Interviewer: The target is ribonuclease H from Actinomycetota, with this sequence: MPDIGPAPLVVYTDGACQGNPGPGGWAWAIAPEGSVHGSGGEARTTNQRMEVQAVLEALRAHRHHPVGSITVVSDSTYVVNCFRDRWWVRWQQNGWKNSKKEPVANTDLWKPLIELVQQLQPGFRWVKGHSGDRMNDLVDRLAVEAAKGPFGPGPSTSSTSSTSGDPDQASLF

The starting minibinder is: RRLSPAAAASFRRRYRLFREDLEEVFEAFQDAYPLPESMSEAERRRAFARRYPEYVEYQREFEEEAQ

In silico complex, binder last:
Amino acid sequence: MPDIGPAPLVVYTDGACQGNPGPGGWAWAIAPEGSVHGSGGEARTTNQRMEVQAVLEALRAHRHHPVGSITVVSDSTYVVNCFRDRWWVRWQQNGWKNSKKEPVANTDLWKPLIELVQQLQPGFRWVKGHSGDRMNDLVDRLAVEAAKGPFGPGPSTSSTSSTSGDPDQASLF
Amino acid sequence: RRLSPAAAASFRRRYRLFREDLEEVFEAFQDAYPLPESMSEAERRRAFARRYPEYVEYQREFEEEAQ
Repeated sequence: MPDIGPAPLVVYTDGACQGNPGPGGWAWAIAPEGSVHGSGGEARTTNQRMEVQAVLEALRAHRHHPVGSITVVSDSTYVVNCFRDRWWVRWQQNGWKNSKKEPVANTDLWKPLIELVQQLQPGFRWVKGHSGDRMNDLVDRLAVEAAKGPFGPGPSTSSTSSTSGDPDQASLF
Repeated sequence: RRLSPAAAASFRRRYRLFREDLEEVFEAFQDAYPLPESMSEAERRRAFARRYPEYVEYQREFEEEAQ
């Protein structure tokens, strides 16, 4: 029986923000090497928005992967618990309102993310931030660097404008 | 003690953002799992902490490293 499918994909994600609101960045990187990665910045955003956007961009970049073949690793309790505890299911059922009938925050990012999660059925794993995990440290650094600007259309793999000096995949280390 | 001034400042910013992030997570928790109206704010926060004990542990780790 030939091995038909690709190996499972483990993607680390992180967001960073200088204030709340303030300049922010998002990043993702493929474990264990981290040589395949993406990042982008936003001039005025929040930490939670960047954490959600990091996962959204990671899944967009890998939207052609087989269903159930992706695991997202994040230190964001906000993102991980939404999917682990299925908060998004309840939001869809109640019209995206909180108990005070006000809109749930960040729905402009949640809705496209949830669509991709339903298509790709990724797993979610929480990791302690600031714990010495090499991949979590890498995406934190990428997100922090993206938060410094420049701020333009969100290039995730732009070769010339990236922080990579050589081919945009291999120079991160 | 061991952190440079720049590293210590970065760590304090991350801790502040983590605390602010927890408030938004607390609101999302309450939106997704409505708690009885009779619960006080303190009771609601205890329910949150019981549901997510790893956040209390992580917050304590931040506070230890900020010293």

All structures and binding outcomes here are computed, and none has been tested experimentally.

What does Y52L do? The binder's loop residue Y52 lies against the target's N81 and D85 and hydrogen-bonds to D85.

Designer: The design ranks worse. Its pose is too uncertain to describe, though leucine cannot make that hydrogen bond, which may matter. Y52 stays.

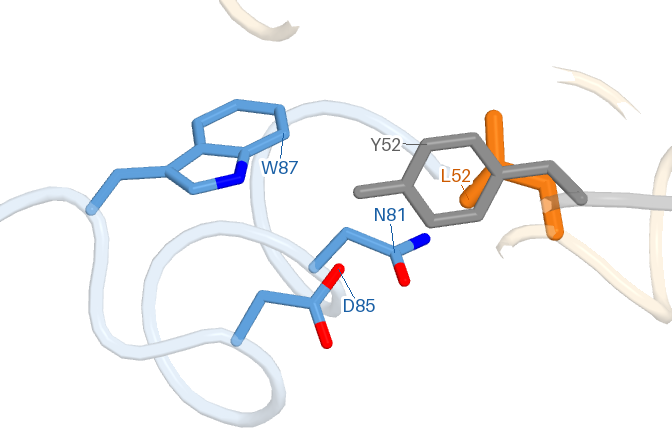
Y52L with target N81, D85 and W87, showing the old side chain in gray, the new one in orange and target residues in blue. Only one of the repeated predictions is pictured each time, with dashes for its possible hydrogen bonds; the text counts only contacts that most of the models share.

Interviewer: And E24A, in helix 1, where the glutamate rests against target Q48?

Designer: Computed binding goes up sharply, making this the running best. A24 touches target Q48 and Y78, and the binder shifts. Its A28 now meets target Y78, and the backbones of A28 and D31 hydrogen-bond to target W91 and N94, respectively. Binder F11 and E54 lose contacts. The small side chain probably lets helix 1 settle closer to the target's aromatic residues.

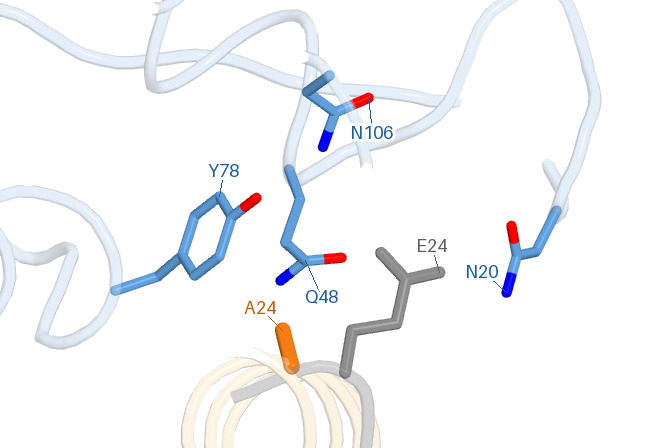
E24A with target N20, Q48, Y78 and N106.

Interviewer: With A24 in place, Y58 in helix 3 only grazes target W126. How does Y58F fare?

Designer: It is a predicted loss. F58 sits against target W126 and K128, and binder F11 and R14 gain contacts, but the backbone bonds to target W91 and N94 disappear. That trade may be unfavorable.

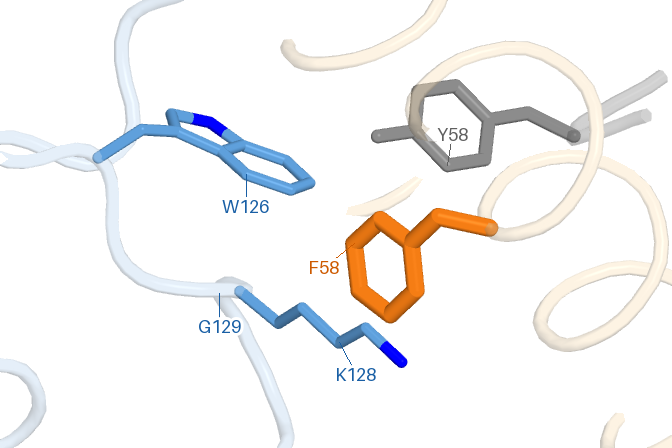
Y58F with target W126, K128 and G129.

Interviewer: What about D21Y? This helix 1 aspartate hydrogen-bonds to target T77.

Designer: That ranks far worse, and no reliable pose emerges. A bulky ring plausibly cannot fit where the short carboxylate makes its polar contact.

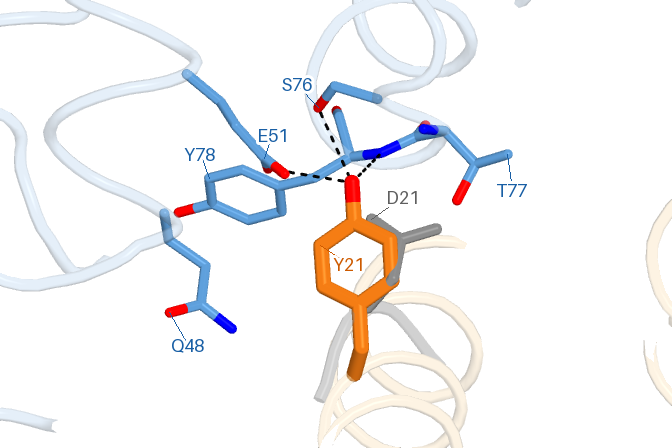
D21Y with target Q48, E51, S76, T77 and Y78.

Interviewer: The binder's loop residue Y33 leans on target R90. What happens with Y33T?

Designer: The predicted loss is large. T33 makes no lasting contact, binder A28 leaves target Y78, and the backbone bonds to target W91 and N94 go. The tyrosine may brace this end of helix 1 with a reach that threonine lacks.

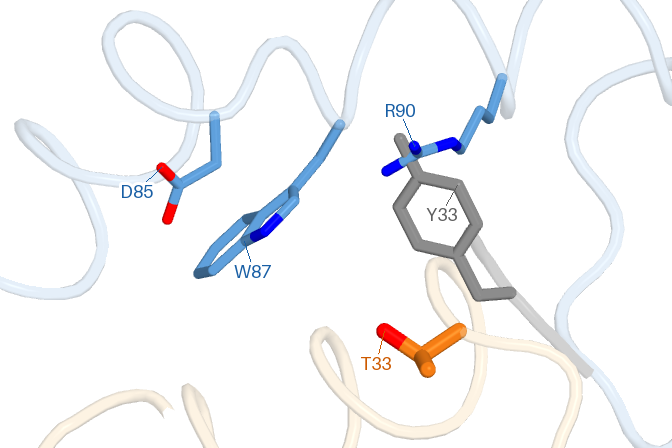
Y33T with target D85, W87 and R90.

Interviewer: And R13Y, where the helix 1 arginine just brushes target H130?

Designer: Computed binding is about the same, so R13 stays. The tyrosine skims target H130, D140 and V144, perhaps too lightly to add anything.

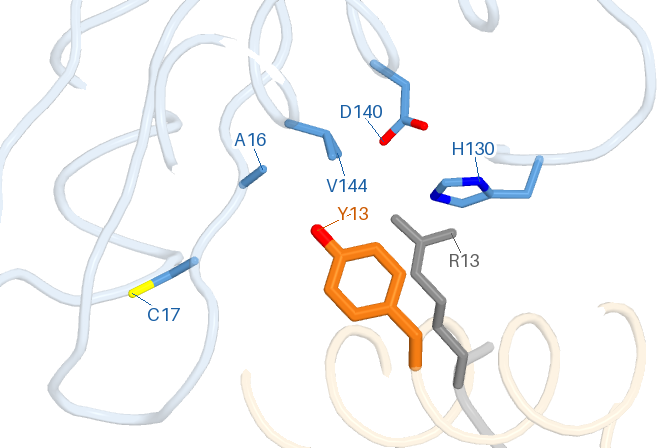
R13Y with target A16, C17, H130, D140 and V144.

Interviewer: Its neighbor R14 has no stable target contact in the running best. What does R14L do?

Designer: It is predicted to impair binding. L14 settles against target H130 and binder V25 reaches target T77, while the backbone bond to target W91 is lost. These contacts don't clearly explain the drop, since R13Y loses that bond too.

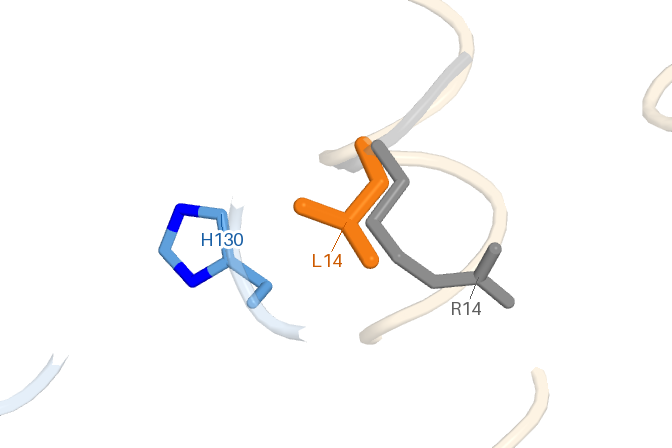
R14L with target H130.

Interviewer: Back in helix 3, how about Y58E, replacing the ring that lightly touches target W126?

Designer: The ranking hardly moves, and Y58 is kept. E58 finds no steady partner, suggesting that the tyrosine's glancing contact contributes little.

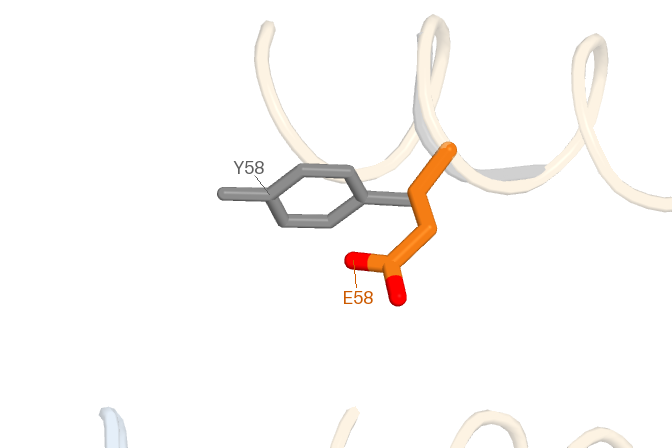
Y58E, with the old binder laid onto the new pose and no target residue close enough to draw.

Interviewer: L17 in helix 1 has a faint contact with target N47. What comes of L17F?

Designer: There is no clear predicted change, so leucine stays. F17 presses against target N47 and E51, and binder R14, E20 and D21 gain hydrogen bonds, while the bond to target W91 goes. Added contacts need not mean a better rank.

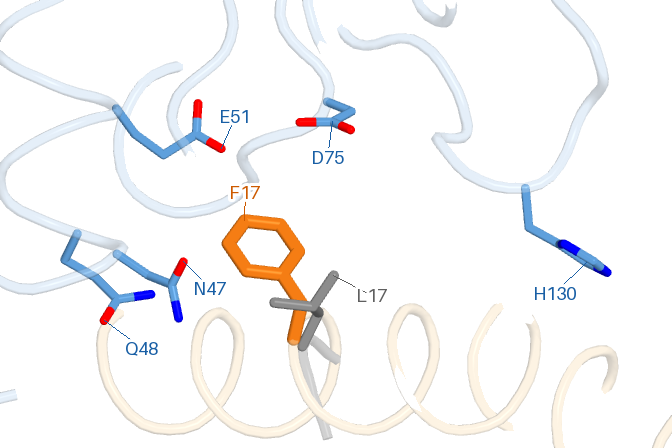
L17F with target N47, Q48, E51, D75 and H130.

Interviewer: And A8S, early in helix 1, where alanine has no consistent target contact?

Designer: It ranks about level and is not carried forward. Serine doesn't engage the target either, so the position appears to lie outside the interface.

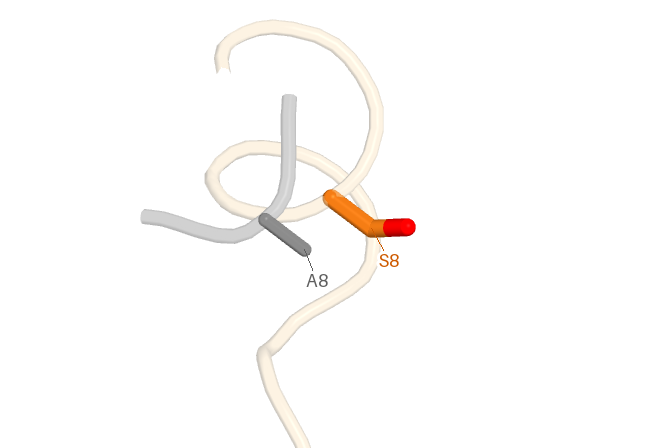
A8S, with no target residue close enough to draw.

Interviewer: Y55 in helix 3 hydrogen-bonds to target T77. What does Y55F do?

Designer: It is predicted to improve binding, and E24A+Y55F becomes the running best. F55 only brushes target T77, while binder V25 now packs against that residue. Removing the hydroxyl may allow closer packing nearby, and a hydrogen bond can be worth little when its partners must give up water to form it.

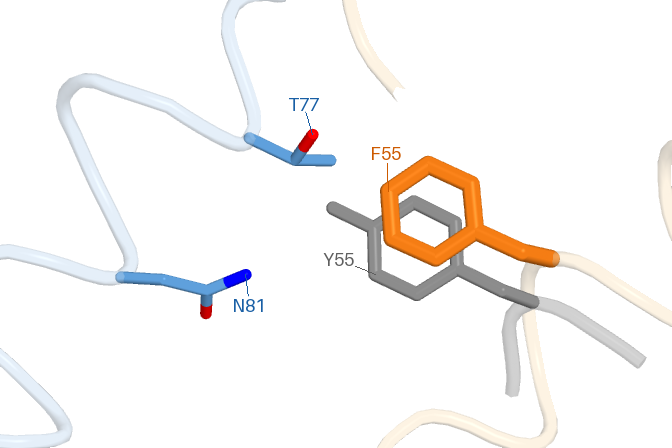
Y55F with target T77 and N81.

Interviewer: What if F55T swaps that ring, in light contact with target T77, for a small polar side chain?

Designer: Computed binding goes down, so F55 stays. T55 has no steady hold on the target. Binder Y52 gains contact with target N81, and binder E20 loses target N20. The ring's bulk probably helps fill this space.

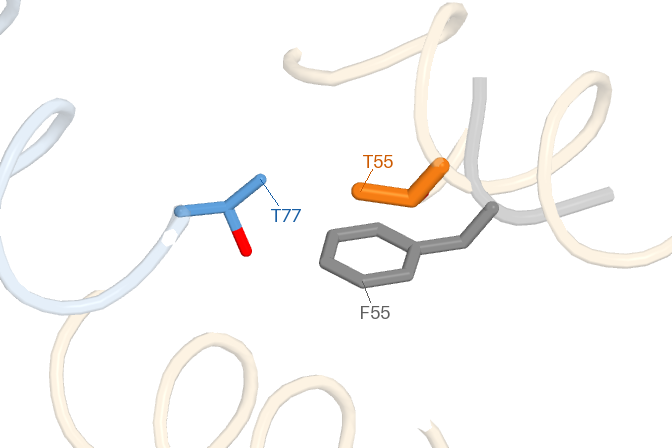
F55T with target T77.

Interviewer: Binder Y58 still only grazes target W126. How does Y58R rank?

Designer: It ranks better and joins the running best. R58 hydrogen-bonds to target T77 and lies along W126, while binder D21 and F55 also pack against T77. Arginine seems to offer both a long chain for packing and a tip that donates hydrogen bonds, a combination that phenylalanine and glutamate lack.

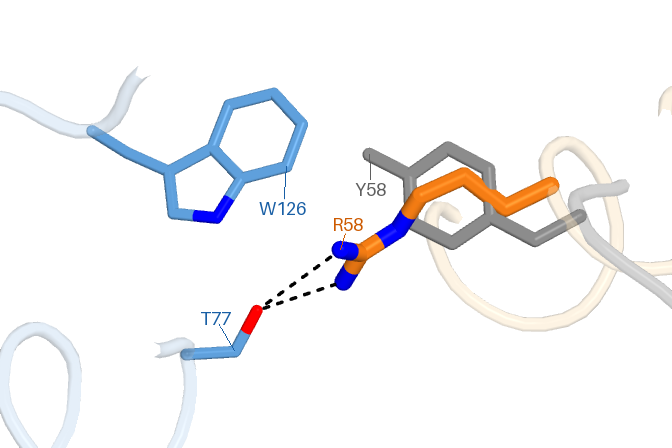
Y58R with target T77 and W126.

Interviewer: What about D31N? In helix 1, D31 touches target N98 and V104, and its backbone bonds to N94.

Designer: The mutation is predicted to diminish binding. N31 keeps those contacts, though binder R58 comes away from target W126. The negative charge may matter, but the local contacts don't show why.

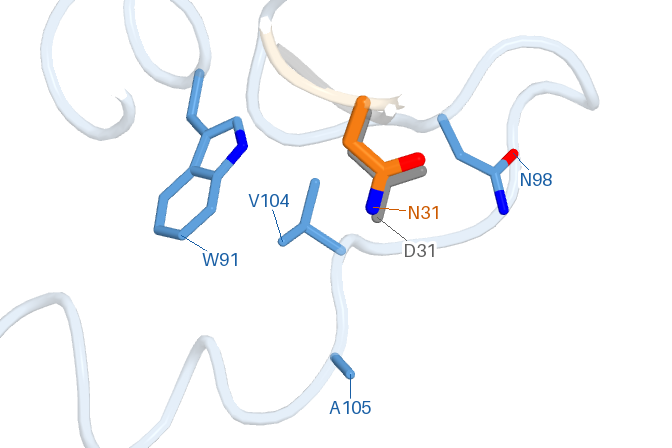
D31N with target W91, N98, V104 and A105.

Interviewer: E54 in helix 3 scarcely reaches target N81. What follows from E54L?

Designer: Computed binding holds about steady, and E54 remains. L54 packs against target W126, but binder R58 loses its hydrogen bond to target T77, so the effects may cancel.

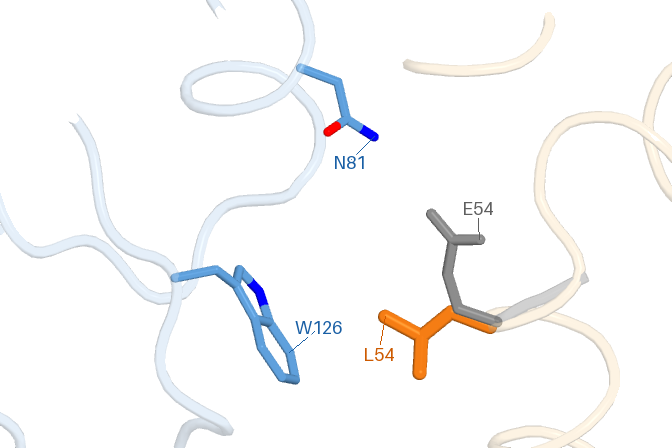
E54L with target N81 and W126.

Interviewer: In the running best, binder R14 now rests on target H130. And R14Q?

Designer: That design ranks worse. Q14 makes no lasting contact, binder D21 and F55 lose contacts with target T77, and binder R58 comes near the like-charged target K128. Since leucine also fares worse here, arginine's length or charge may help position the binder.

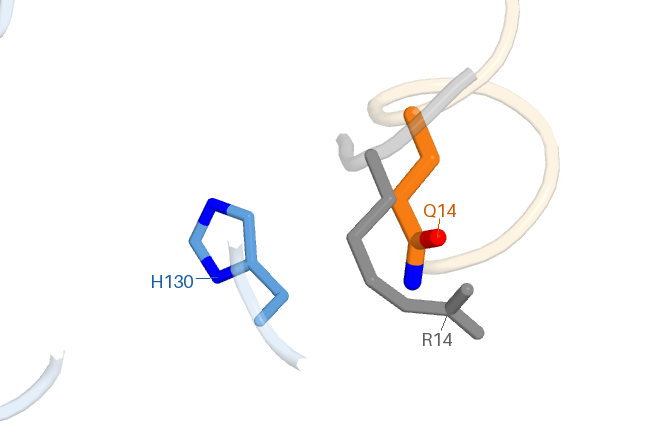
R14Q with target H130.

Interviewer: Which design is best overall?

Designer: E24A+Y55F+Y58R, which ranks far better than the start and has a confidently predicted interface. Its sequence is: RRLSPAAAASFRRRYRLFREDLEAVFEAFQDAYPLPESMSEAERRRAFARRYPEFVERQREFEEEAQ

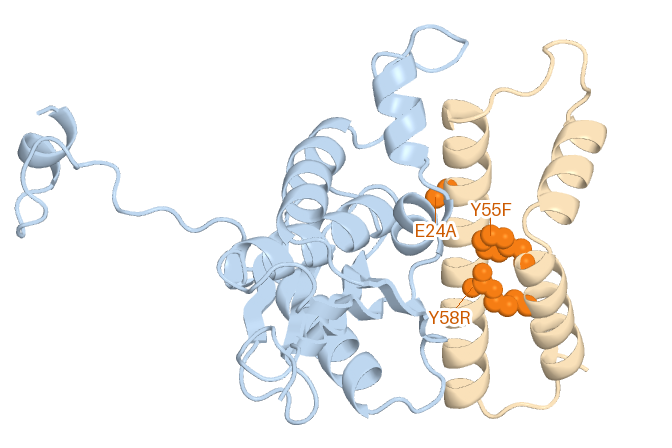
The whole final complex, with the target pale blue, the binder pale orange and side chains that differ from the start as orange spheres.

Interviewer: What does this target want from a binder?

Designer: The predictions favor a compact, nonpolar face on helix 1, where A24, V25 and A28 meet the patch formed by target Y78, W87 and W91. Of these, only position 24 is varied, and alanine there far outranks glutamate. Around target T77, they favor a short hydrogen-bonding aspartate at binder position 21, phenylalanine at 55 and arginine at 58, which also reaches target W126.

They also favor keeping the binder's loop tyrosines, Y33 against target R90 and Y52 bonded to target D85, along with the charged R14 and D31, whose roles are less clear. The changes to avoid are a bulky ring at 21, smaller side chains at 33, 52 or 55, phenylalanine at 58 and neutral replacements at 14 or 31. Extra hydrophobic surface at 13, 17 or 54 brings no clear predicted gain.